The surface our antibody covers is mostly helical, with a few strand residues alongside, and it mixes hydrophobic side chains with acidic and basic ones. It belongs to a RelE/ParE family toxin of a type II toxin-antitoxin system, from an unclassified Caulobacter. Every structure and binding outcome we discuss comes from computation, and none from measurement.

Here is the target, possibly one domain of the full protein: MSFTVSVSARAQTDVRRLDVQLSAHSPRAAARLGLLLENALDSLVEAPMRGRLVGRTAREINIPFGRSGYIIRYRVSGRRVIVTRIWHGLEDREP

And here is the starting antibody Fv: VH: EVQLLESGGGLVQPGGSLRLSCAASGFTIKYYHMAWVRQAPGKGLEWVSLLLRLFDLGYYADSVKGRFTISRDNSKNTLFLQMNRLRVEDTAVYFCVRANPSDAFVFELWGRGTLVTVSS VL: DIQMTQSPSTLSASVGDRVTMTCRASQTVDDDLAWYQQKPGKAPKLLIYQASTLESGIPSRFSGSGSGTEFTLTISSLQPDDVATYYCQQSDNLVTFGLGTKVEIK

Modelled complex:
């Protein structure tokens, strides 16, 4: 049985915010980031435990982009990978 | 059979609005990036919009940004293009397109198109 | 935006001929280039992606080559079914199509 991936409402809000910020400077970069992040989620379907454990069940992967990167926080529940948060690597990680 | 069927095209005056629909059959659109590409009569192809499969992010050509909105209803297996403040330059056949899941700009399946004519 | 220049605009050849058409980008697009075939009154059909990868179901007489700014689509032996307009597409910076090369049988 393969894993499935879903994106929480909170992570959708996170990604929209990041996309708006980047699109103001480069729509090309924003589109490339969106696709890079989705490809990273596909890799979690194949290897759901590859992310670093950062809490009881929370895991993170770092996605390089330019001179910095983005962080995808997710959890695995049964056969589901649930993306919970996405941040730019250097931003404050406010709840 | 796997196919895309566009509808909602027609004649509209400049400044008007239209909503295009694209019904997908033989596959589930929520697993694919989806796009719109248009072709003015006797002219080449122009990319219009892309909707990502997981993050539901929309991207637009500069010529339509702020006027067009791509969306989908996964429960109806249908993609939409809301076109506002239409201009004569928007006259074209509009193709609904399914993109490859691994490369959102590889346009692997095309509908037959629907004609939008913007004329006074 | 990245401009895509296709040449020639029209190409006439005989059945069985080797046909070559080119696509030039105004700046590098790496290998983010695809080729489409469109027959009159029909939707485009994907032939090649990533500059040289043949789409499933496309005859092996079609091939693509190039990288960066210069790309070539080749039909090794032109068939009557290949009469169409061929478009290149870059996807390094959103999407831009070339204006097309129309291929005819003489």
């Amino acid at each position: 049985m393969s894993f499935t991936v879903s994106v929480s409402a909170r992570a959708q809000t996170d990604v929209r915010r990041l996309d708006v910020q980047l699109s103001a400077h480069s729509p090309r970069a924003a589109a490339r980031l969106g696709l890079l992040l989705e490809n990273a989620l596909d890799s979690l379907v194949e290897a759901p435990m590859r992310g670093r454990l950062v809490g009881r069940t929370a895991r993170e992967i770092n996605i390089p982009f330019g001179r910095s990167g983005y962080i995808i926080r997710y959890r695995v529940s049964g056969r589901r990978v649930i993306v919970t948060r996405i941040w730019h690597g250097l931003e404050d990680r406010e709840p | 059979e796997v196919q895309l069927l566009e509808s909602g095209g027609g004649l509209v005056q400049p400044g008007g609005s239209l909503r295009l629909s694209c019904a997908a059959s033989g596959f589930t659109i929520k697993y694919y990036h989806m796009a719109w590409v248009r072709q003015a009569p006797g002219k080449g192809l122009e990319w219009v919009s892309l909707l990502l499969r997981l993050f539901d992010l929309g991207y637009y050509a500069d010529s339509v940004k702020g006027r067009f909105t791509i969306s989908r209803d996964n429960s109806k297996n249908t993609l939409f293009l809301q076109m506002n403040r239409l201009r004569v330059e928007d006259t074209a056949v509009y193709f609904c397109v399914r993109a490859n899941p691994s490369d959102a700009f590889v346009f692997e399946l095309w509908g037959r198109g629907t004609l939008v004519t913007v004329s006074s | 935006d990245i401009q895509m220049t296709q040449s020639p605009s029209t190409l006439s050849a005989s059945v069985g001929d080797r046909v070559t058409m080119t696509c030039r980008a105004s700046q590098t697009v790496d290998d983010d280039l695809a080729w489409y075939q469109q027959k009159p009154g029909k939707a485009p059909k994907l032939l090649i992606y990533q500059a040289s990868t043949l789409e499933s179901g496309i005859p092996s007489r079609f091939s693509g080559s190039g990288s960066g700014t210069e790309f070539t689509l080749t039909i090794s032996s032109l068939q009557p079914d290949d009469v169409a307009t061929y478009y290149c597409q870059q996807s390094d910076n959103l999407v831009t199509f070339g204006l097309g090369t129309k291929v005819e049988i003489k």

Numbering runs sequentially along each chain rather than following an antibody scheme. Antibody residues are marked heavy-chain or light-chain, and the rest are the target's. Each variant is compared with the parent sequence, meaning the best design up to that point.

## Light-chain D92S

We begin in CDR-L3 with light-chain D92S, where the aspartate has a backbone hydrogen bond with the target's R32. Predicted affinity is about the same. Serine only grazes R32, so neither that bond nor the negative charge seems to matter much. We keep the aspartate.

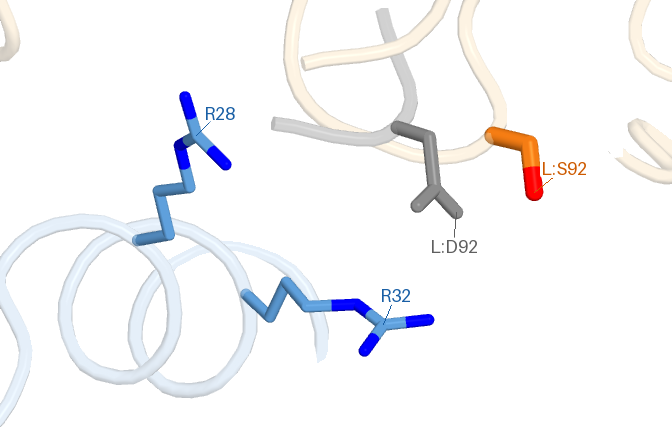
Light-chain D92S is shown near target R28 and R32, with the old side chain gray, the new one orange and target residues blue, as in all the close-ups. Dashes in these pictures mark polar contacts in a single prediction; only those that persist from model to model count as bonds in the text.

## Heavy-chain Y59P

Heavy-chain Y59P, in CDR-H2, removes a tyrosine that hydrogen-bonds to the target's D19 and the backbone of A30, and rests against A30 and A31. The calculation has no real preference between the two.

Proline hardly reaches A31, and heavy-chain L52 loses its contact with E38. Meanwhile heavy-chain R53 gains a salt bridge and a backbone hydrogen bond with E38, and heavy-chain D56 settles against Q12. These gains may offset the losses. The tyrosine stays.

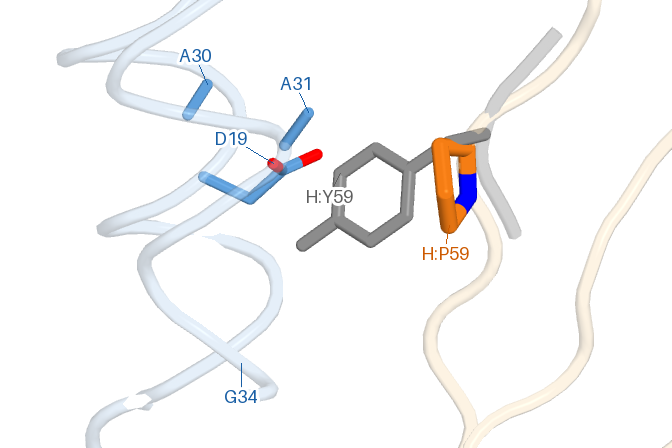
Heavy-chain Y59P is shown with target D19, A30, A31 and G34.

## Heavy-chain F55W

Now consider heavy-chain F55W, in the same loop. The phenylalanine sits among the target's V7, V15, L37, E38, L41 and I86, a largely hydrophobic pocket, and has a backbone hydrogen bond with E38. The variant is predicted to bind worse.

Tryptophan touches the same residues, but the hydrogen bond is gone. Its larger ring system probably nudges the loop's backbone out of place, and we leave it behind.

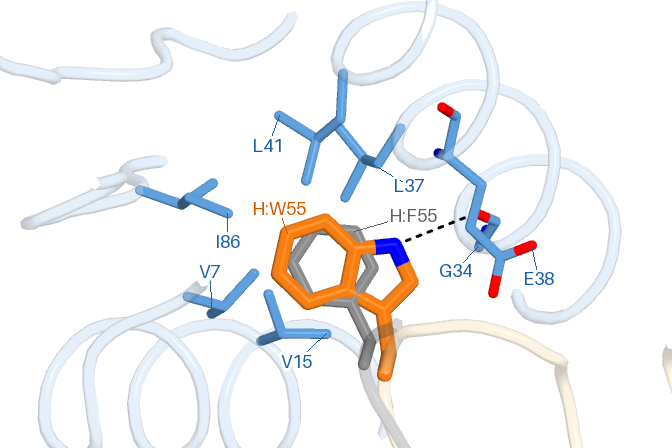
Heavy-chain F55W is shown among target V7, V15, G34, L37, E38, L41 and I86.

## Heavy-chain R53I

The arginine replaced in heavy-chain R53I, also in CDR-H2, forms a salt bridge with the target's D42. Predicted affinity decreases sharply.

The model cannot place this antibody on the target with confidence, so we have no new contacts to read. Isoleucine is short and uncharged, and losing the charge pair is a plausible cause. We keep the arginine.

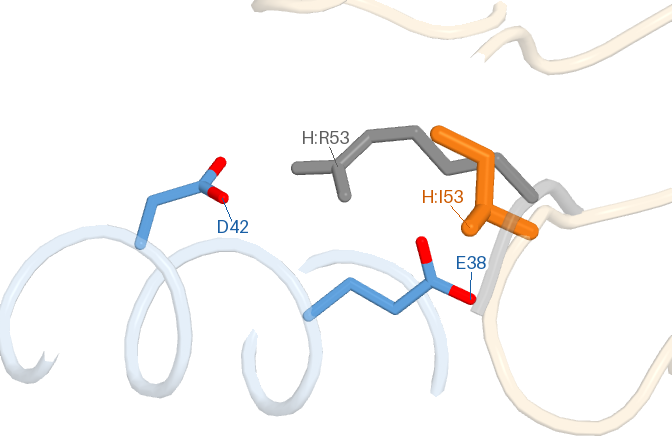
Heavy-chain R53I, laid onto the parent's pose, is shown with target E38 and D42.

## Heavy-chain L52M

Next door, heavy-chain L52M changes a leucine that lies against the target's helix at G34, L35 and E38. The calculation disfavors it.

Methionine has the same neighbors, so the contacts do not explain the result. Perhaps a flexible, unbranched chain fits less snugly than leucine, which we retain.

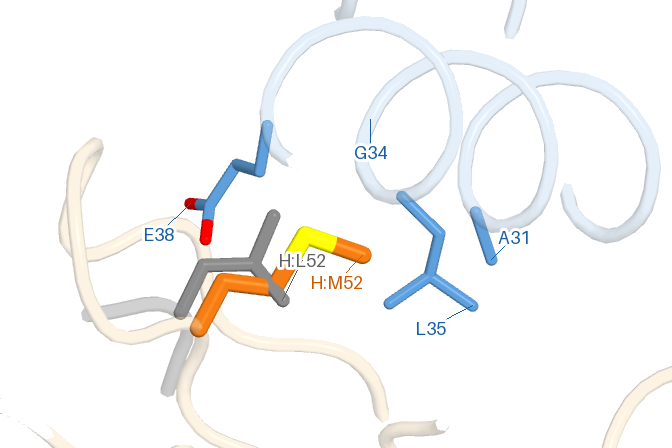
Heavy-chain L52M is shown beside target A31, G34, L35 and E38.

## Heavy-chain A104P

We move to CDR-H3 for heavy-chain A104P, where the alanine just brushes the target's L35. This variant is predicted to bind worse than the parent sequence.

Proline does make fuller contact with L35, but heavy-chain L52 loses its own hold on that residue. One contact seems to be traded for another, and proline may also constrain the loop unhelpfully. Alanine remains.

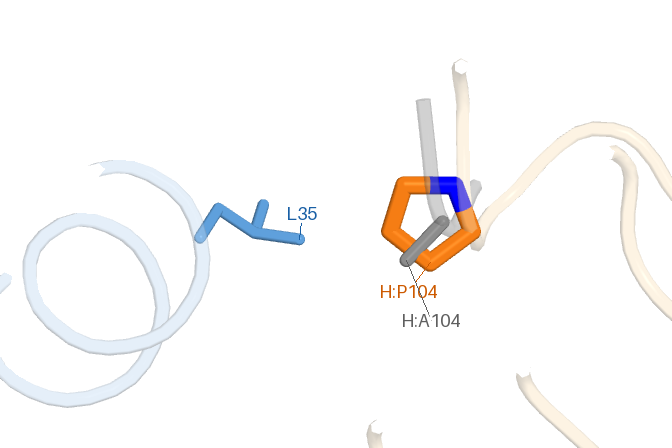
Heavy-chain A104P is shown next to target L35.

## Heavy-chain R53Y

Heavy-chain R53Y puts a tyrosine in place of the arginine that pairs with the target's D42. It is strongly disfavored by the calculation.

No reliable binding pose emerges. Tyrosine has reach and can donate a hydrogen bond, but it is neutral, which suggests that size and polarity cannot stand in for charge here. We set it aside.

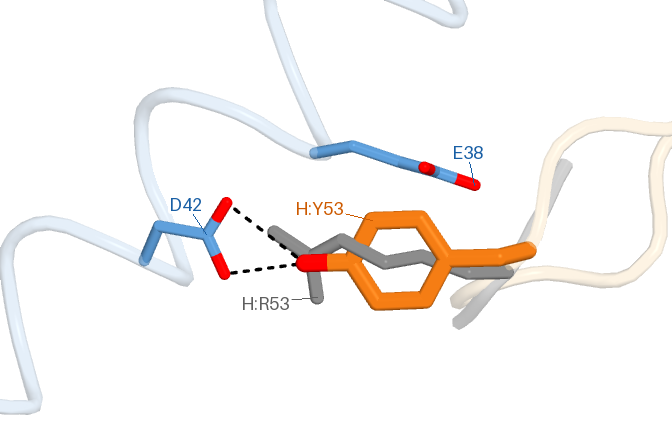
Heavy-chain R53Y is shown with target E38 and D42.

## Heavy-chain R53P

With heavy-chain R53P, the same salt-bridging arginine becomes a proline. The antibody is predicted to bind far worse, and its placement is again uncertain.

Proline cannot pair with the target's D42, and it restricts the backbone as well. Since isoleucine and tyrosine fare similarly, the missing charge is the simplest shared explanation. The parent sequence is unchanged.

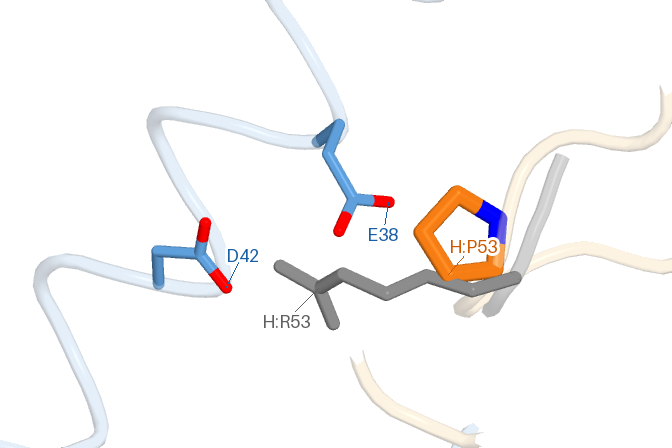
Heavy-chain R53P is shown with target E38 and D42.

## Heavy-chain R53K

Heavy-chain R53K exchanges the arginine facing the target's D42 for a lysine. Predicted affinity increases.

Lysine forms salt bridges with both D42 and E38, which lie one helical turn apart. Elsewhere, light-chain N93 gains a hydrogen bond to R28, while heavy-chain Y59 loses its bond to D19. We can infer that this position needs a positive charge, and that lysine's compact amino group may suit the acidic patch better than arginine's broad tip. This becomes the parent sequence.

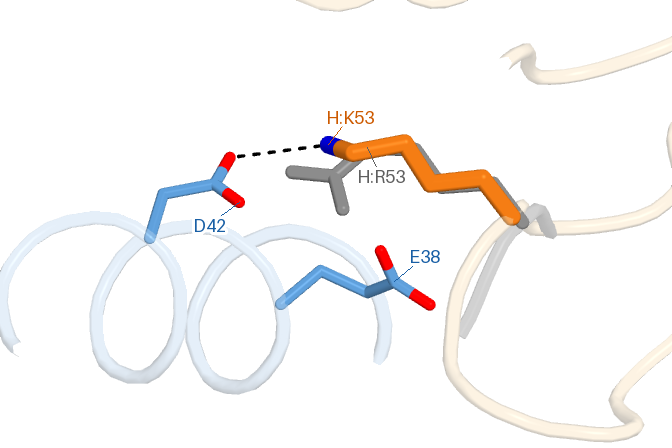
Heavy-chain R53K is shown with target E38 and D42.

## Light-chain N93W

Back in CDR-L3, light-chain N93W replaces an asparagine that both leans on the target's R28 and hydrogen-bonds to it. Predicted binding hardly moves.

Tryptophan lies against R28 and A31 without the hydrogen bond, and heavy-chain K53 swaps its E38 salt bridge for a backbone hydrogen bond. The broader contact may simply balance the lost polar ones. We stay with asparagine.

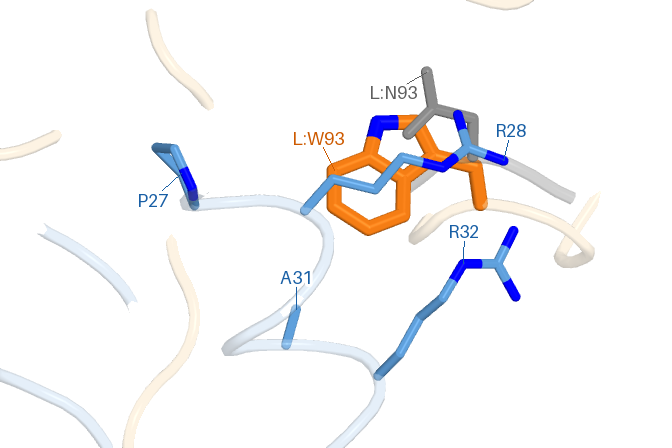
Light-chain N93W is shown near target P27, R28, A31 and R32.

## Heavy-chain F55L

Heavy-chain F55L returns us to the phenylalanine in the pocket lined by the target's V7, V15, L37, E38, L41 and I86. The calculation favors this substitution.

Leucine no longer reaches V7 or I86, but it keeps the other contacts and the backbone hydrogen bond with E38. Heavy-chain L54 now touches D42, and heavy-chain K53 trades its E38 salt bridge for a backbone hydrogen bond, while heavy-chain D56 loses a backbone bond with Q12.

Taken with the tryptophan result, this suggests that a smaller hydrophobic side chain lets the loop seat more comfortably, and that filling the pocket deeply matters less. We carry F55L forward alongside R53K.

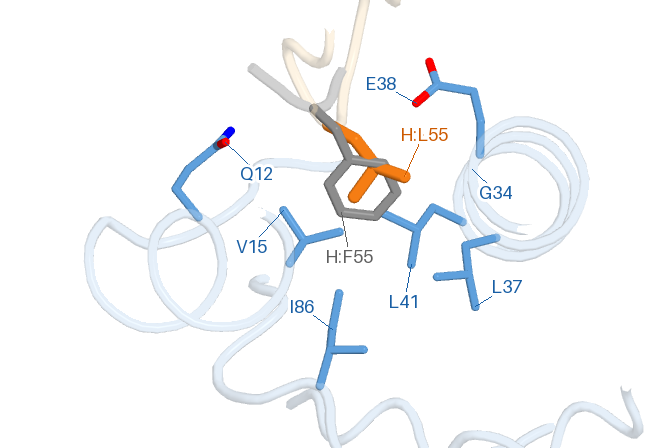
Heavy-chain F55L is shown among target Q12, V15, G34, L37, E38, L41 and I86.

## Heavy-chain L54M

Heavy-chain L54M alters a leucine that contacts the target's E38, L41 and D42, with backbone hydrogen bonds to Q12 and E38. The variant is predicted to bind about as well as the parent sequence.

Methionine preserves all of this and extends to V5, and heavy-chain D56 regains its backbone bond with Q12. The extra reach apparently adds little to what both residues already provide, so leucine stays.

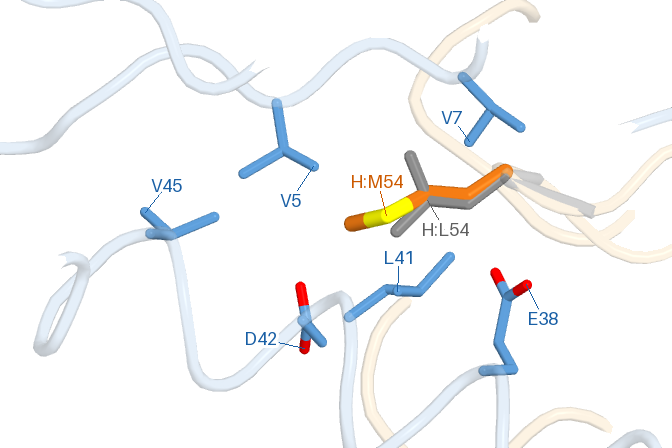
Heavy-chain L54M is shown with target V5, V7, E38, L41, D42 and V45.

## Heavy-chain L52G

In the current parent, the leucine removed by heavy-chain L52G rests on the target's E38. Predicted affinity decreases by a wide margin.

Glycine scarcely touches E38, and the neighbors lose their grip on it too: heavy-chain K53 its backbone hydrogen bond, and heavy-chain L54 its packing. Heavy-chain L55 now meets V7, and heavy-chain Y59 meets G34 and L35, without making up the loss. Given the methionine result as well, leucine's particular shape probably braces the loop against the helix. We keep it.

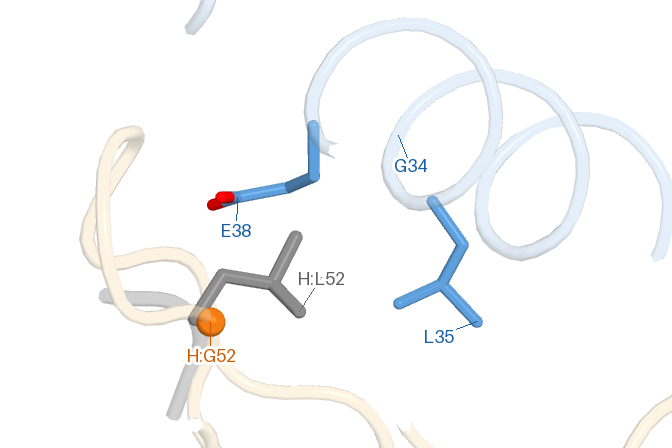
Heavy-chain L52G is shown beside target G34, L35 and E38.

## Light-chain V95T

Light-chain V95T changes a CDR-L3 valine that has no consistent contact with the target. The variant is predicted to bind better.

Threonine has no consistent contact either, so the interface offers no explanation. A hydroxyl on a similarly shaped side chain might influence the loop or the pairing of the antibody chains, but that is conjecture. The substitution joins the parent sequence.

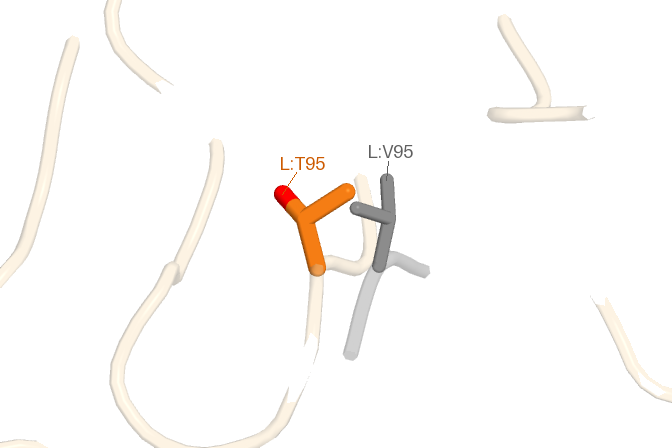
Light-chain V95T is shown, with no target residue close enough to be drawn.

## Heavy-chain D56G

Heavy-chain D56G removes a CDR-H2 aspartate that only skims the target's Q12 and R16. The calculation is essentially indifferent.

Glycine is just as loosely in touch with both, suggesting that the aspartate gains little from the nearby arginine. The parent sequence stands.

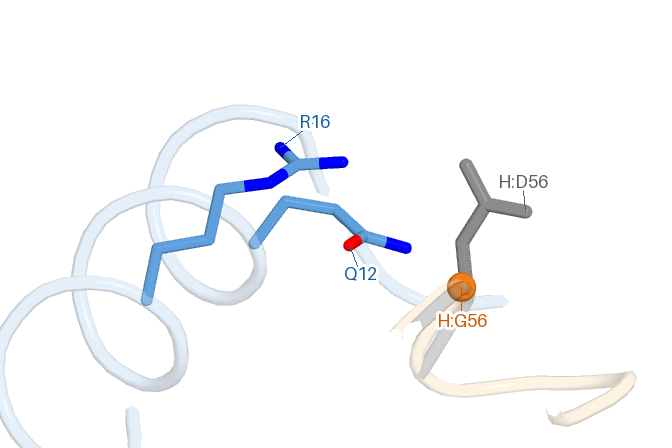
Heavy-chain D56G is shown near target Q12 and R16.

## What this target wants

The best design combines heavy-chain R53K + F55L with light-chain V95T. It is predicted to bind far better than the starting antibody, with a confidently modelled interface.

Here is its sequence: VH: EVQLLESGGGLVQPGGSLRLSCAASGFTIKYYHMAWVRQAPGKGLEWVSLLLKLLDLGYYADSVKGRFTISRDNSKNTLFLQMNRLRVEDTAVYFCVRANPSDAFVFELWGRGTLVTVSS VL: DIQMTQSPSTLSASVGDRVTMTCRASQTVDDDLAWYQQKPGKAPKLLIYQASTLESGIPSRFSGSGSGTEFTLTISSLQPDDVATYYCQQSDNLTTFGLGTKVEIK

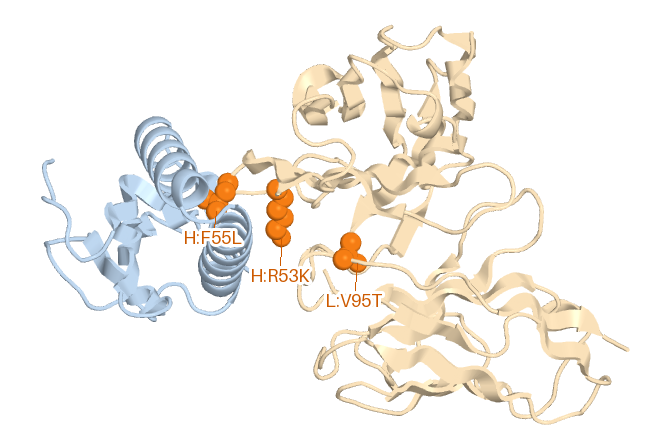
The whole final complex is shown with the target pale blue, the antibody pale orange and the side chains that differ from the start as orange spheres.

The predictions favor an interface carried by heavy-chain positions 52 to 55, gathered around the target's E38. They prefer leucine at 52 and a positive charge facing D42 at 53, with lysine ahead of arginine. At 54, leucine or methionine serves, with backbone hydrogen bonds to Q12 and E38. At 55, they favor a medium-sized hydrophobic residue, leucine, against V15, L37 and L41.

Around this core, heavy-chain H33 touches E38, heavy-chain Y59 touches A31, and heavy-chain F105 touches L35. Heavy-chain 56 and 59 and light-chain 92 and 93 tolerate the substitutions tried, and threonine is favored at light-chain 95 for reasons we cannot see.

In the heavy chain, the calculations argue most strongly against an uncharged residue at 53 or glycine at 52, and also against methionine at 52, tryptophan at 55 and proline at 104. On this surface, they reward the right charge and a well-seated loop more than added bulk.